The target is an EthD domain-containing protein. The site considered here is a mostly helical patch, with a strand alongside, that mixes hydrophobic, polar and charged side chains.

Target sequence: MIKVSILYPYRENGHFDVDYYCVTHMPLAAKLFGPSLKGWSVDVGINAGPPGTPPPYVAAGHFLFDSTDDFYKVSKSASEQLMADIPNYTDAGNGTTLISEIRISV

Starting binder, a 118-residue nanobody: QVQLVESGGGLVQAGGSLRLSCAASGFIDDILVDAWFRRAPGKEREFVAAILVDGGRAYYTDSVKGRFTISRDHAKNTVSLQMNSLRPEDTAVYYCATVDFDTGQIYWGQGTRVTVSA

Predicted complex (target, then binder):
Amino acid sequence: MIKVSILYPYRENGHFDVDYYCVTHMPLAAKLFGPSLKGWSVDVGINAGPPGTPPPYVAAGHFLFDSTDDFYKVSKSASEQLMADIPNYTDAGNGTTLISEIRISV
Amino acid sequence: QVQLVESGGGLVQAGGSLRLSCAASGFIDDILVDAWFRRAPGKEREFVAAILVDGGRAYYTDSVKGRFTISRDHAKNTVSLQMNSLRPEDTAVYYCATVDFDTGQIYWGQGTRVTVSA
């Protein structure tokens, strides 16, 4: 199983609409990815290690697929609409993408 | 004109249960998501639960996972939130929301108050 993570860096005076991301953008992604998508989650940054310090990321979206092939089959057709929606929730532009293999989940 | 009306709020003791309902009037051609948000006193509104209309996949904020269940009646075009094992920190005004797939517009209800006493 693989995880696709979109990480949005924290920016002083940056804008990120968490409510829109949770109820519009990520559900749009889930609809466009269809049954190949096995799960998704949203993280909101609280702080870095020390309490009260800015988090390195303001938010992160995560997608679960059985394989990278399953992701690439749906991501090509979905990406244009998903990228066009980014300005509706943030002024940061594209997030940083990490595609990883899940080795252990307990 | 789309209008959302919540019902089912009230006063309940900790450990109790409530069921919220949201009825929609008006017409939305293609609904992406039905959702519940809440606003606790002195706090910002926060996401609680949502259900994708296509395929019926539900998702929850971590603090309610395993205690709350969102469901949709496709015939009546209503969404419900079953709230079990309620805690004082669940005290809030609960709002339903509907997202139009075609326009991206979010329609909000007026809210229903839930109070959980210790």
């Amino acid at each position: 199983m693989i995880k696709v993570s979109i990480l949005y860096p924290y920016r002083e005076n940056g804008h990120f609409d968490v409510d829109y991301y949770c109820v519009t953008h990520m559900p749009l992604a889930a609809k466009l990815f269809g049954p190949s998508l096995k799960g998704w989650s949203v993280d909101v940054g609280i702080n870095a290690g020390p309490p009260g310090t800015p988090p390195p990321y303001v938010a992160a979206g995560h997608f679960l697929f059985d394989s990278t092939d399953d992701f690439y089959k749906v991501s090509k057709s979905a990406s244009e609409q998903l990228m066009a929606d980014i300005p509706n929730y943030t002024d940061a532009g594209n997030g940083t993408t990490l595609i990883s293999e899940i080795r252990i989940s307990v | 004109q789309v209008q959302l009306v919540e019902s089912g709020g009230g006063l309940v003791q900790a450990g109790g249960s409530l069921r919220l309902s949201c009825a929609a009037s008006g017409f939305i051609d293609d609904i992406l998501v039905d959702a519940w948000f809440r606003r606790a006193p002195g706090k910002e509104r926060e996401f609680v639960a949502a259900i994708l209309v296509d395929g019926g996949r539900a998702y929850y904020t971590d603090s309610v996972k395993g205690r709350f269940t969102i469901s949709r009646d496709h015939a009546k075009n209503t969404v419900s939130l079953q709230m079990n094992s309620l805690r004082p920190e669940d005290t809030a005004v609960y709002y339903c929301a509907t997202v139009d797939f075609d326009t991206g517009q979010i329609y909000w209800g007026q809210g229903t108050r839930v109070t959980v006493s210790a």

Residues are numbered sequentially along each chain, not by an antibody scheme. All structures and changes in binding are computed, not measured. Each step mutates the reference, meaning the best design so far.

Upon Asp54Tyr, in the binder's CDR2, the complex is predicted to form less readily. A small acidic side chain becomes a large neutral ring, so either charge or size could matter. Neither design is placed reliably on the target, so contacts cannot decide between these explanations.

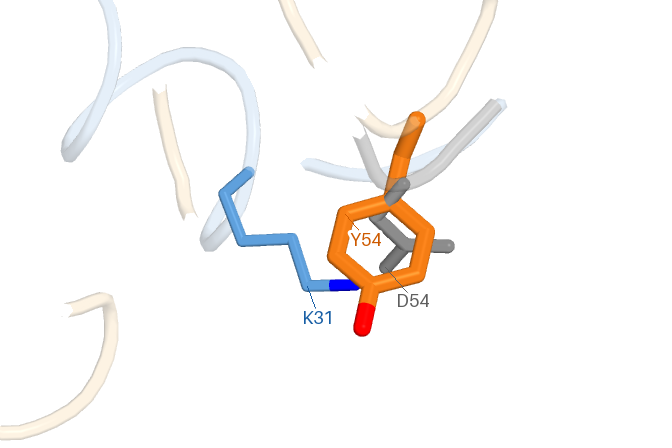
Asp54Tyr and target Lys31, with the old side chain gray, the new one orange and the target blue, as in all close-ups. Dashes in these pictures mark polar contacts in a single prediction; the text counts only contacts that most of the models share.

Versus the reference, the Asp30Glu/Leu32Thr variant is predicted to be the weaker binder. In CDR1, an acid lengthens and a hydrophobic side chain becomes smaller and more polar. The binding geometry is uncertain, and the two effects cannot be separated.

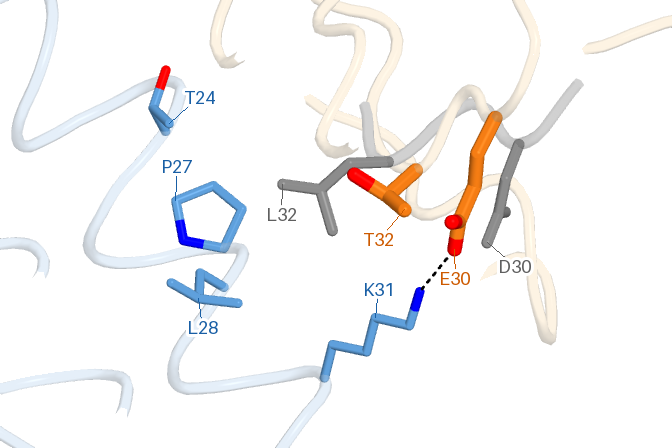
Asp30Glu/Leu32Thr with target Thr24, Pro27, Leu28 and Lys31.

Binding is next computed for Tyr59Phe, which hurts it. This CDR2 mutation keeps the ring and removes only the hydroxyl. That suggests a useful hydrogen bond, although these models are too uncertain to identify a partner.

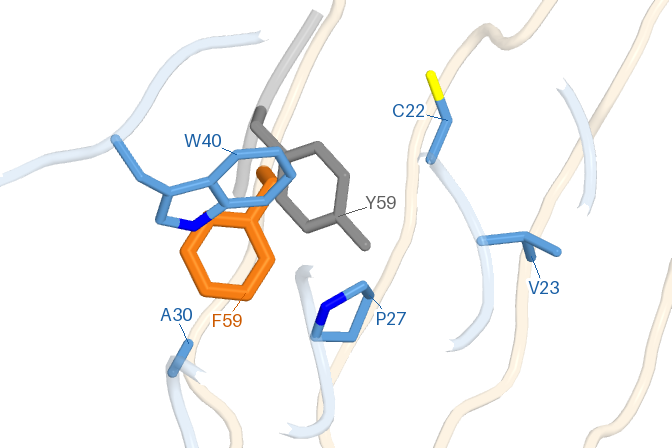
Tyr59Phe with target Cys22, Val23, Pro27, Ala30 and Trp40.

The binder is altered by Asp54Asn, and its predicted grip loosens. There are still no dependable contacts to inspect. However, asparagine is nearly the size of aspartate, so the loss shared with tyrosine points toward a role for the negative charge.

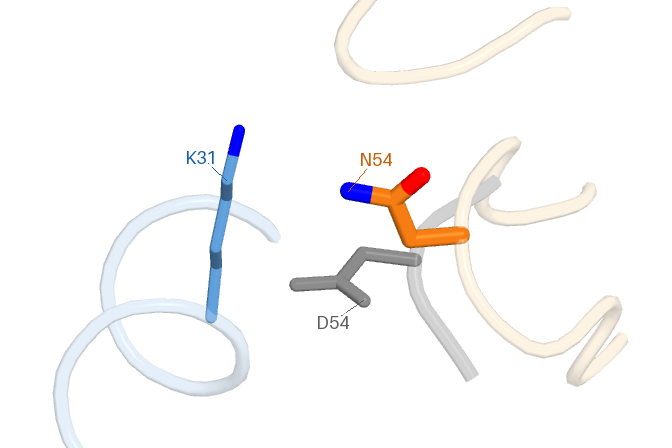
Asp54Asn with target Lys31.

Leu32His on the binder sends predicted binding down. Histidine is more polar than leucine, so this CDR1 position may prefer a hydrophobic group, though no trustworthy complex is available to show why. The starting design remains the reference.

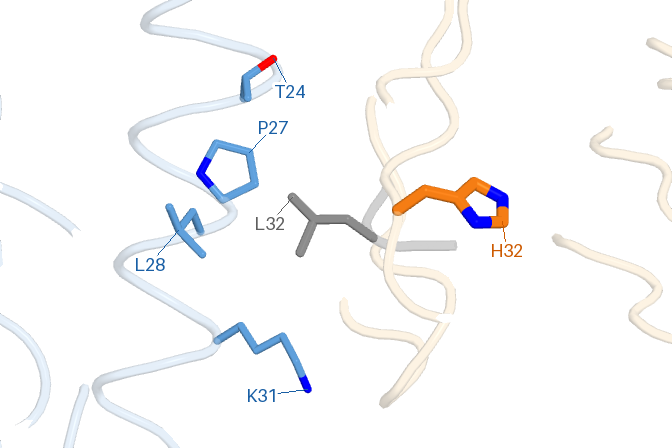
Leu32His with target Thr24, Pro27, Leu28 and Lys31.

Upon Leu52Met, in CDR2, the complex is predicted to form far more readily. The binder now takes a well-defined position, with Met52 resting against target Pro27 and Ala30. Methionine is hydrophobic like leucine but unbranched and more flexible, which may let it fit the helix surface better. This variant becomes the reference.

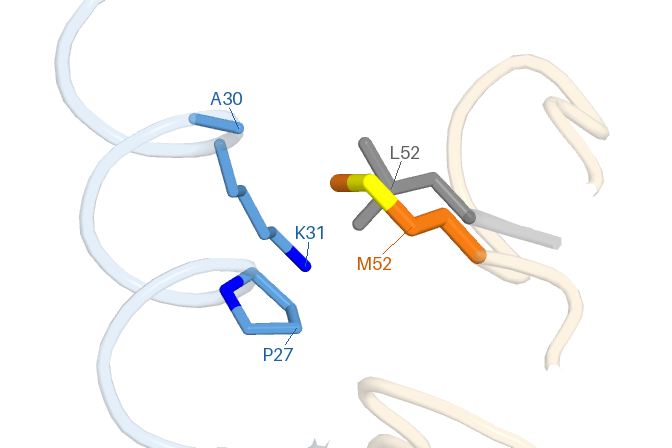
Leu52Met with target Pro27, Ala30 and Lys31.

Against that reference, Gly55Thr/Gly104Met is expected to be the stronger binder. In CDR3, Gly104 only grazes target Tyr20 and Thr24, whereas Met104 lies against Thr24 and Leu28. Position 55, in CDR2, makes no lasting target contact before or after. Binder Asp54 also gains a salt bridge to target Lys31, consistent with the earlier losses when its charge is removed. Added hydrophobic packing is a plausible cause, but neither mutation is tested alone. Both are carried forward.

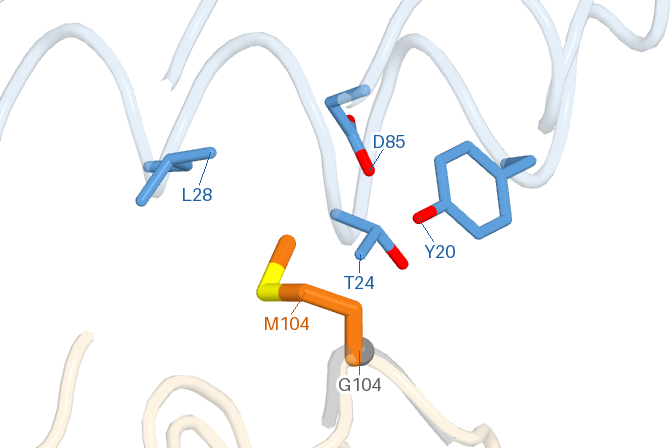
Gly104Met with target Tyr20, Thr24, Leu28 and Asp85.

Binding is modelled for Ala35Arg/Asp54Pro, which hurts it severely. In CDR1, Ala35 just brushes target Val23, while Arg35 hydrogen-bonds to that residue's backbone and to Thr24. Pro54 loses the salt bridge to target Lys31. The binder shifts: its Phe47 meets target Asp19, and its Ala50 and Met52 meet Val23, but its Leu32 leaves Pro27 and Leu28, and its Val33 leaves Val23. The new contacts apparently cannot repay those lost, and the pair is discarded.

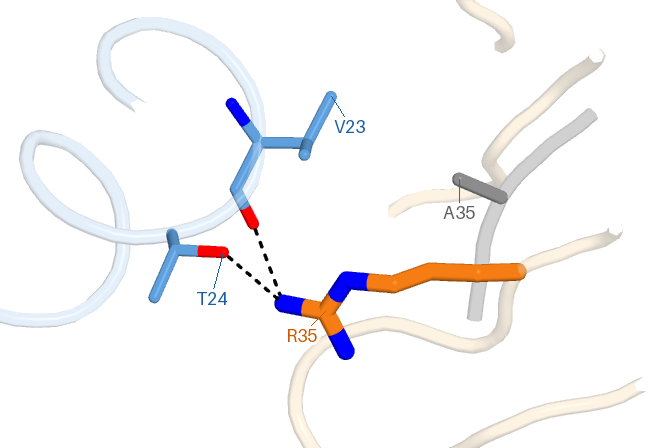
Ala35Arg with target Val23 and Thr24.

The binder is altered by Met104Val, and its predicted grip stays about as it was. The shorter valine keeps target Thr24 but no longer reaches Leu28. Meanwhile, the salt bridge to target Lys31 passes from binder Asp54 to Asp30. Methionine's full reach seems dispensable, but with no clear gain the reference keeps Met104.

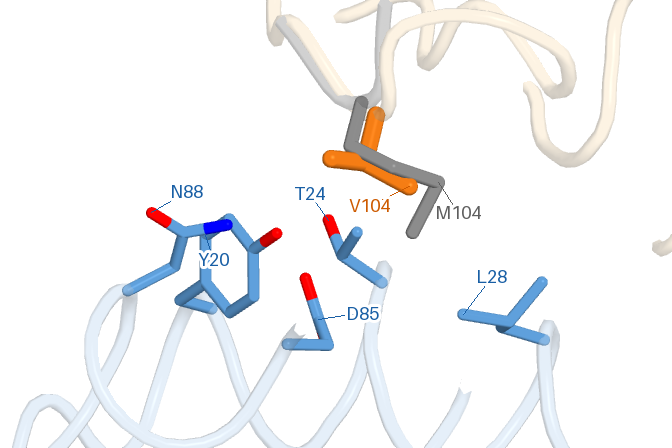
Met104Val with target Tyr20, Thr24, Leu28, Asp85 and Asn88.

Ala35Ile on the binder brings predicted binding sharply down. Isoleucine presses against target Val23, which alanine only skims. Binder Phe37, Phe47 and Met52 pick up target Cys22, Trp40 and Lys31, respectively, but Val33 and Phe47 lose target Val23, and Phe37 loses Asp19. As may also happen with arginine, bulk at position 35 seems to disturb the packing of its neighbours. Alanine stays.

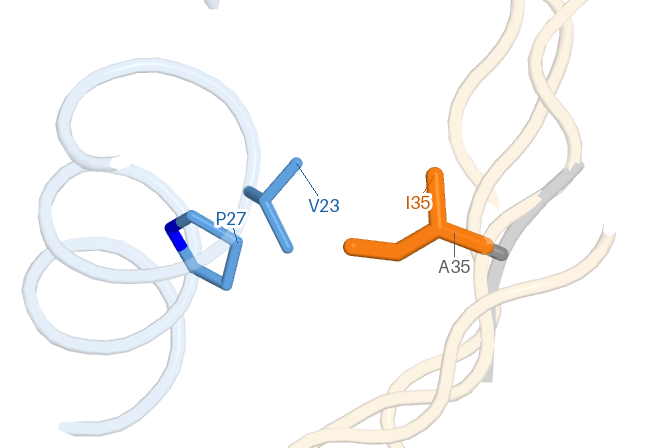
Ala35Ile with target Val23 and Pro27, the old binder superimposed on the new pose.

Upon Val33Leu, in CDR1, the modelled complex forms far less readily. Valine touches target Val23 and Pro27, while leucine retains only Pro27. Binder Phe37 also loses target Asp19, Met52 loses Ala30, and Tyr59 loses its hydrogen bond to the Cys22 backbone. A single extra carbon may be enough to prop apart closely fitted surfaces, and valine is retained.

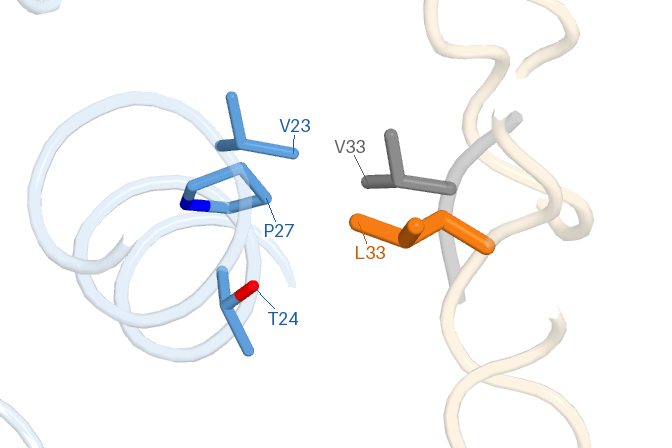
Val33Leu with target Val23, Thr24 and Pro27.

Versus the reference, Leu32Phe is predicted to be a much stronger binder. Both side chains contact target Pro27, Leu28 and Lys31, but the broad nonpolar ring probably covers them more fully. This reading also fits the poorer showing of the variants with polar histidine or threonine here. Binder Phe47 gains target Cys22 and binder Tyr59 gains Pro27, although binder Phe101 gives up Leu28. The variant becomes the reference.

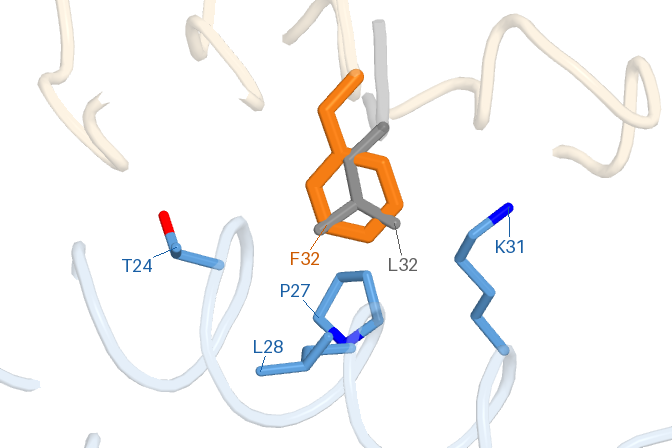
Leu32Phe with target Thr24, Pro27, Leu28 and Lys31.

Binding is computed for Val33Trp/Met52Asp, which damages it greatly. In the reference, both binder positions touch target Pro27, and Val33 also touches Val23. The variant cannot be placed with confidence at all. Tryptophan may overfill a space that seems tight even for leucine, and aspartate brings charge to a nonpolar contact. Either could be responsible, and neither is kept.

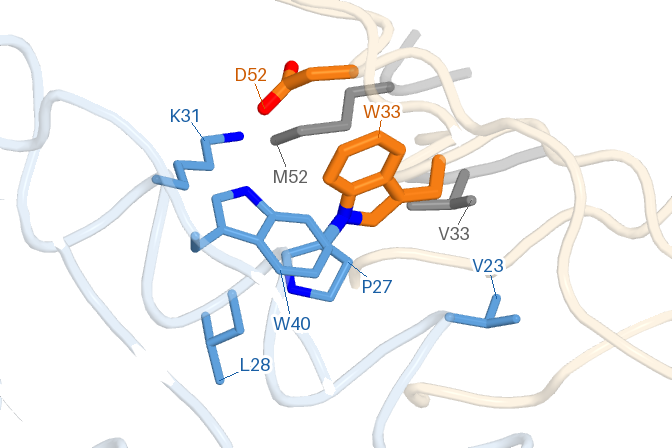
Val33Trp/Met52Asp with target Val23, Pro27, Leu28, Lys31 and Trp40.

The binder's CDR3 is altered by Phe101Ile/Ile106Leu, and its modelled grip loosens. Phe101 lies against target Lys31, which Ile101 scarcely reaches. Leu106 keeps target Val23 but lacks isoleucine's contact with Tyr20. Both mutations preserve hydrophobicity while changing shape, and new packing between binder Ala35 and target Val23 appears not to compensate. The reference stands.

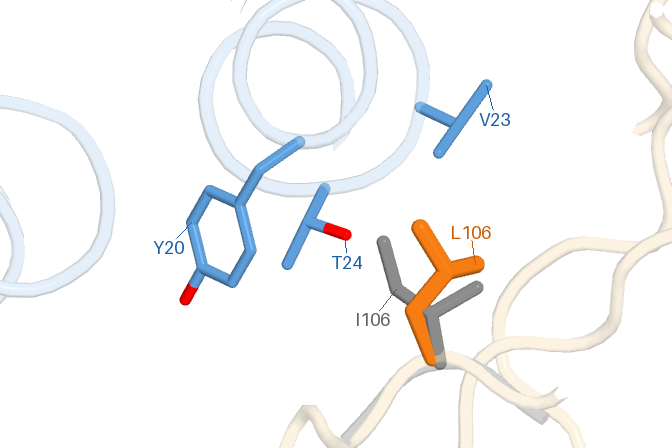
Ile106Leu with target Tyr20, Val23 and Thr24.

Thr55Asp/Met104Leu on the binder leaves predicted binding roughly flat. Position 55 still has no persistent partner, which may be why a charge is tolerated. Leu104 keeps target Thr24 while dropping Tyr20 and Leu28. As with valine, reaching Thr24 seems sufficient. The reference is unchanged.

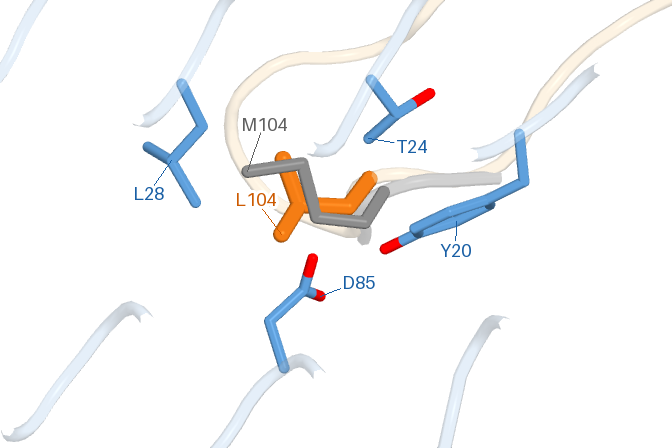
Met104Leu with target Tyr20, Thr24, Leu28 and Asp85.

Upon Tyr59His, the complex is expected to form far less readily. Tyrosine hydrogen-bonds to the backbone of target Cys22 and leans on Pro27 and Trp40, whereas the shorter histidine keeps only Trp40. Together with the earlier phenylalanine result, this suggests that the position needs a hydroxyl held at tyrosine's reach. Tyr59 stays.

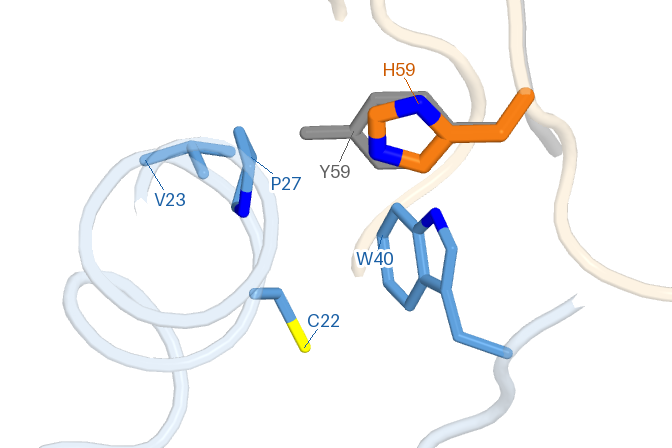
Tyr59His with target Cys22, Val23, Pro27 and Trp40.

Compared with the reference, Val99Leu/Phe101Tyr is predicted to be a far weaker binder. Beforehand, these CDR3 residues sit against the target helix, Val99 on Val23 and Thr24 and Phe101 on Lys31. Afterward, no reliable arrangement emerges. Crowding by leucine or a poorly accommodated hydroxyl could contribute, but contacts cannot settle the cause. The pair is dropped.

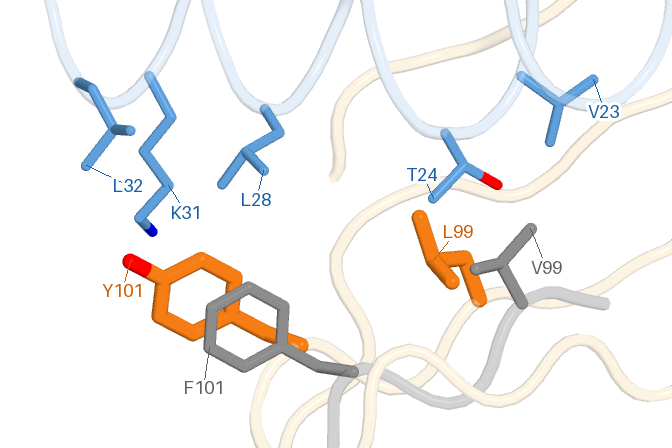
Val99Leu/Phe101Tyr with target Val23, Thr24, Leu28, Lys31 and Leu32.

The best design overall carries Leu32Phe/Leu52Met/Gly55Thr/Gly104Met. It is predicted to bind far better than the start, and its interface is modelled with confidence.

Final sequence: QVQLVESGGGLVQAGGSLRLSCAASGFIDDIFVDAWFRRAPGKEREFVAAIMVDTGRAYYTDSVKGRFTISRDHAKNTVSLQMNSLRPEDTAVYYCATVDFDTMQIYWGQGTRVTVSA

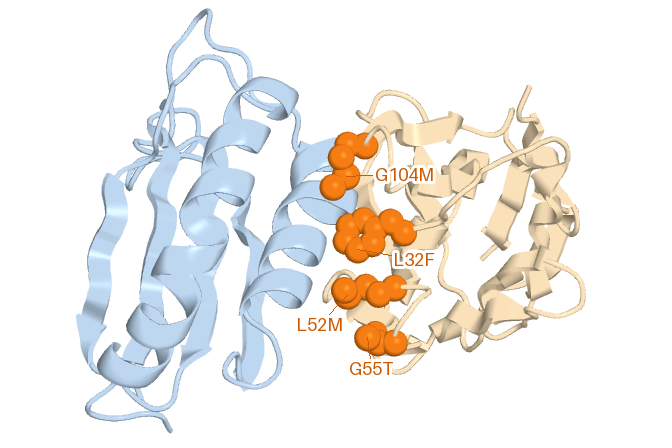
The whole final complex, with the target pale blue, the binder pale orange and side chains that differ from the start as orange spheres.

The predictions favor a binder that covers the target helix around Val23, Thr24, Pro27 and Leu28 with closely fitted hydrophobic side chains. The clearest gains come from a nonpolar aromatic ring at binder position 32 and a flexible methionine at 52, both meeting target Pro27. Near target Val23, the preference is for compact residues: binder Val33, Ala35 and, less certainly, Val99. Binder Phe101 and Ile106 add packing and are worth retaining, though they are changed only in paired mutations. Position 104 is more forgiving, with methionine, valine and leucine faring similarly, and position 55 has no steady role at the interface.

Polar contacts border this patch. The models favor binder Tyr59, for its hydrogen bond to the target Cys22 backbone, and Asp54, for its charge opposite target Lys31. In the binder's framework, Arg45 forms a salt bridge with target Asp19, while Phe37 and Phe47 help cover target Val23, although no step tests these positions.

The predictions argue against extra bulk at binder positions 33 and 35, polar replacements at 32 and probably 52, and removal of the charge at 54 or the hydroxyl at 59. They favor a larger side chain only where there appears to be room for it without unseating the surrounding interface.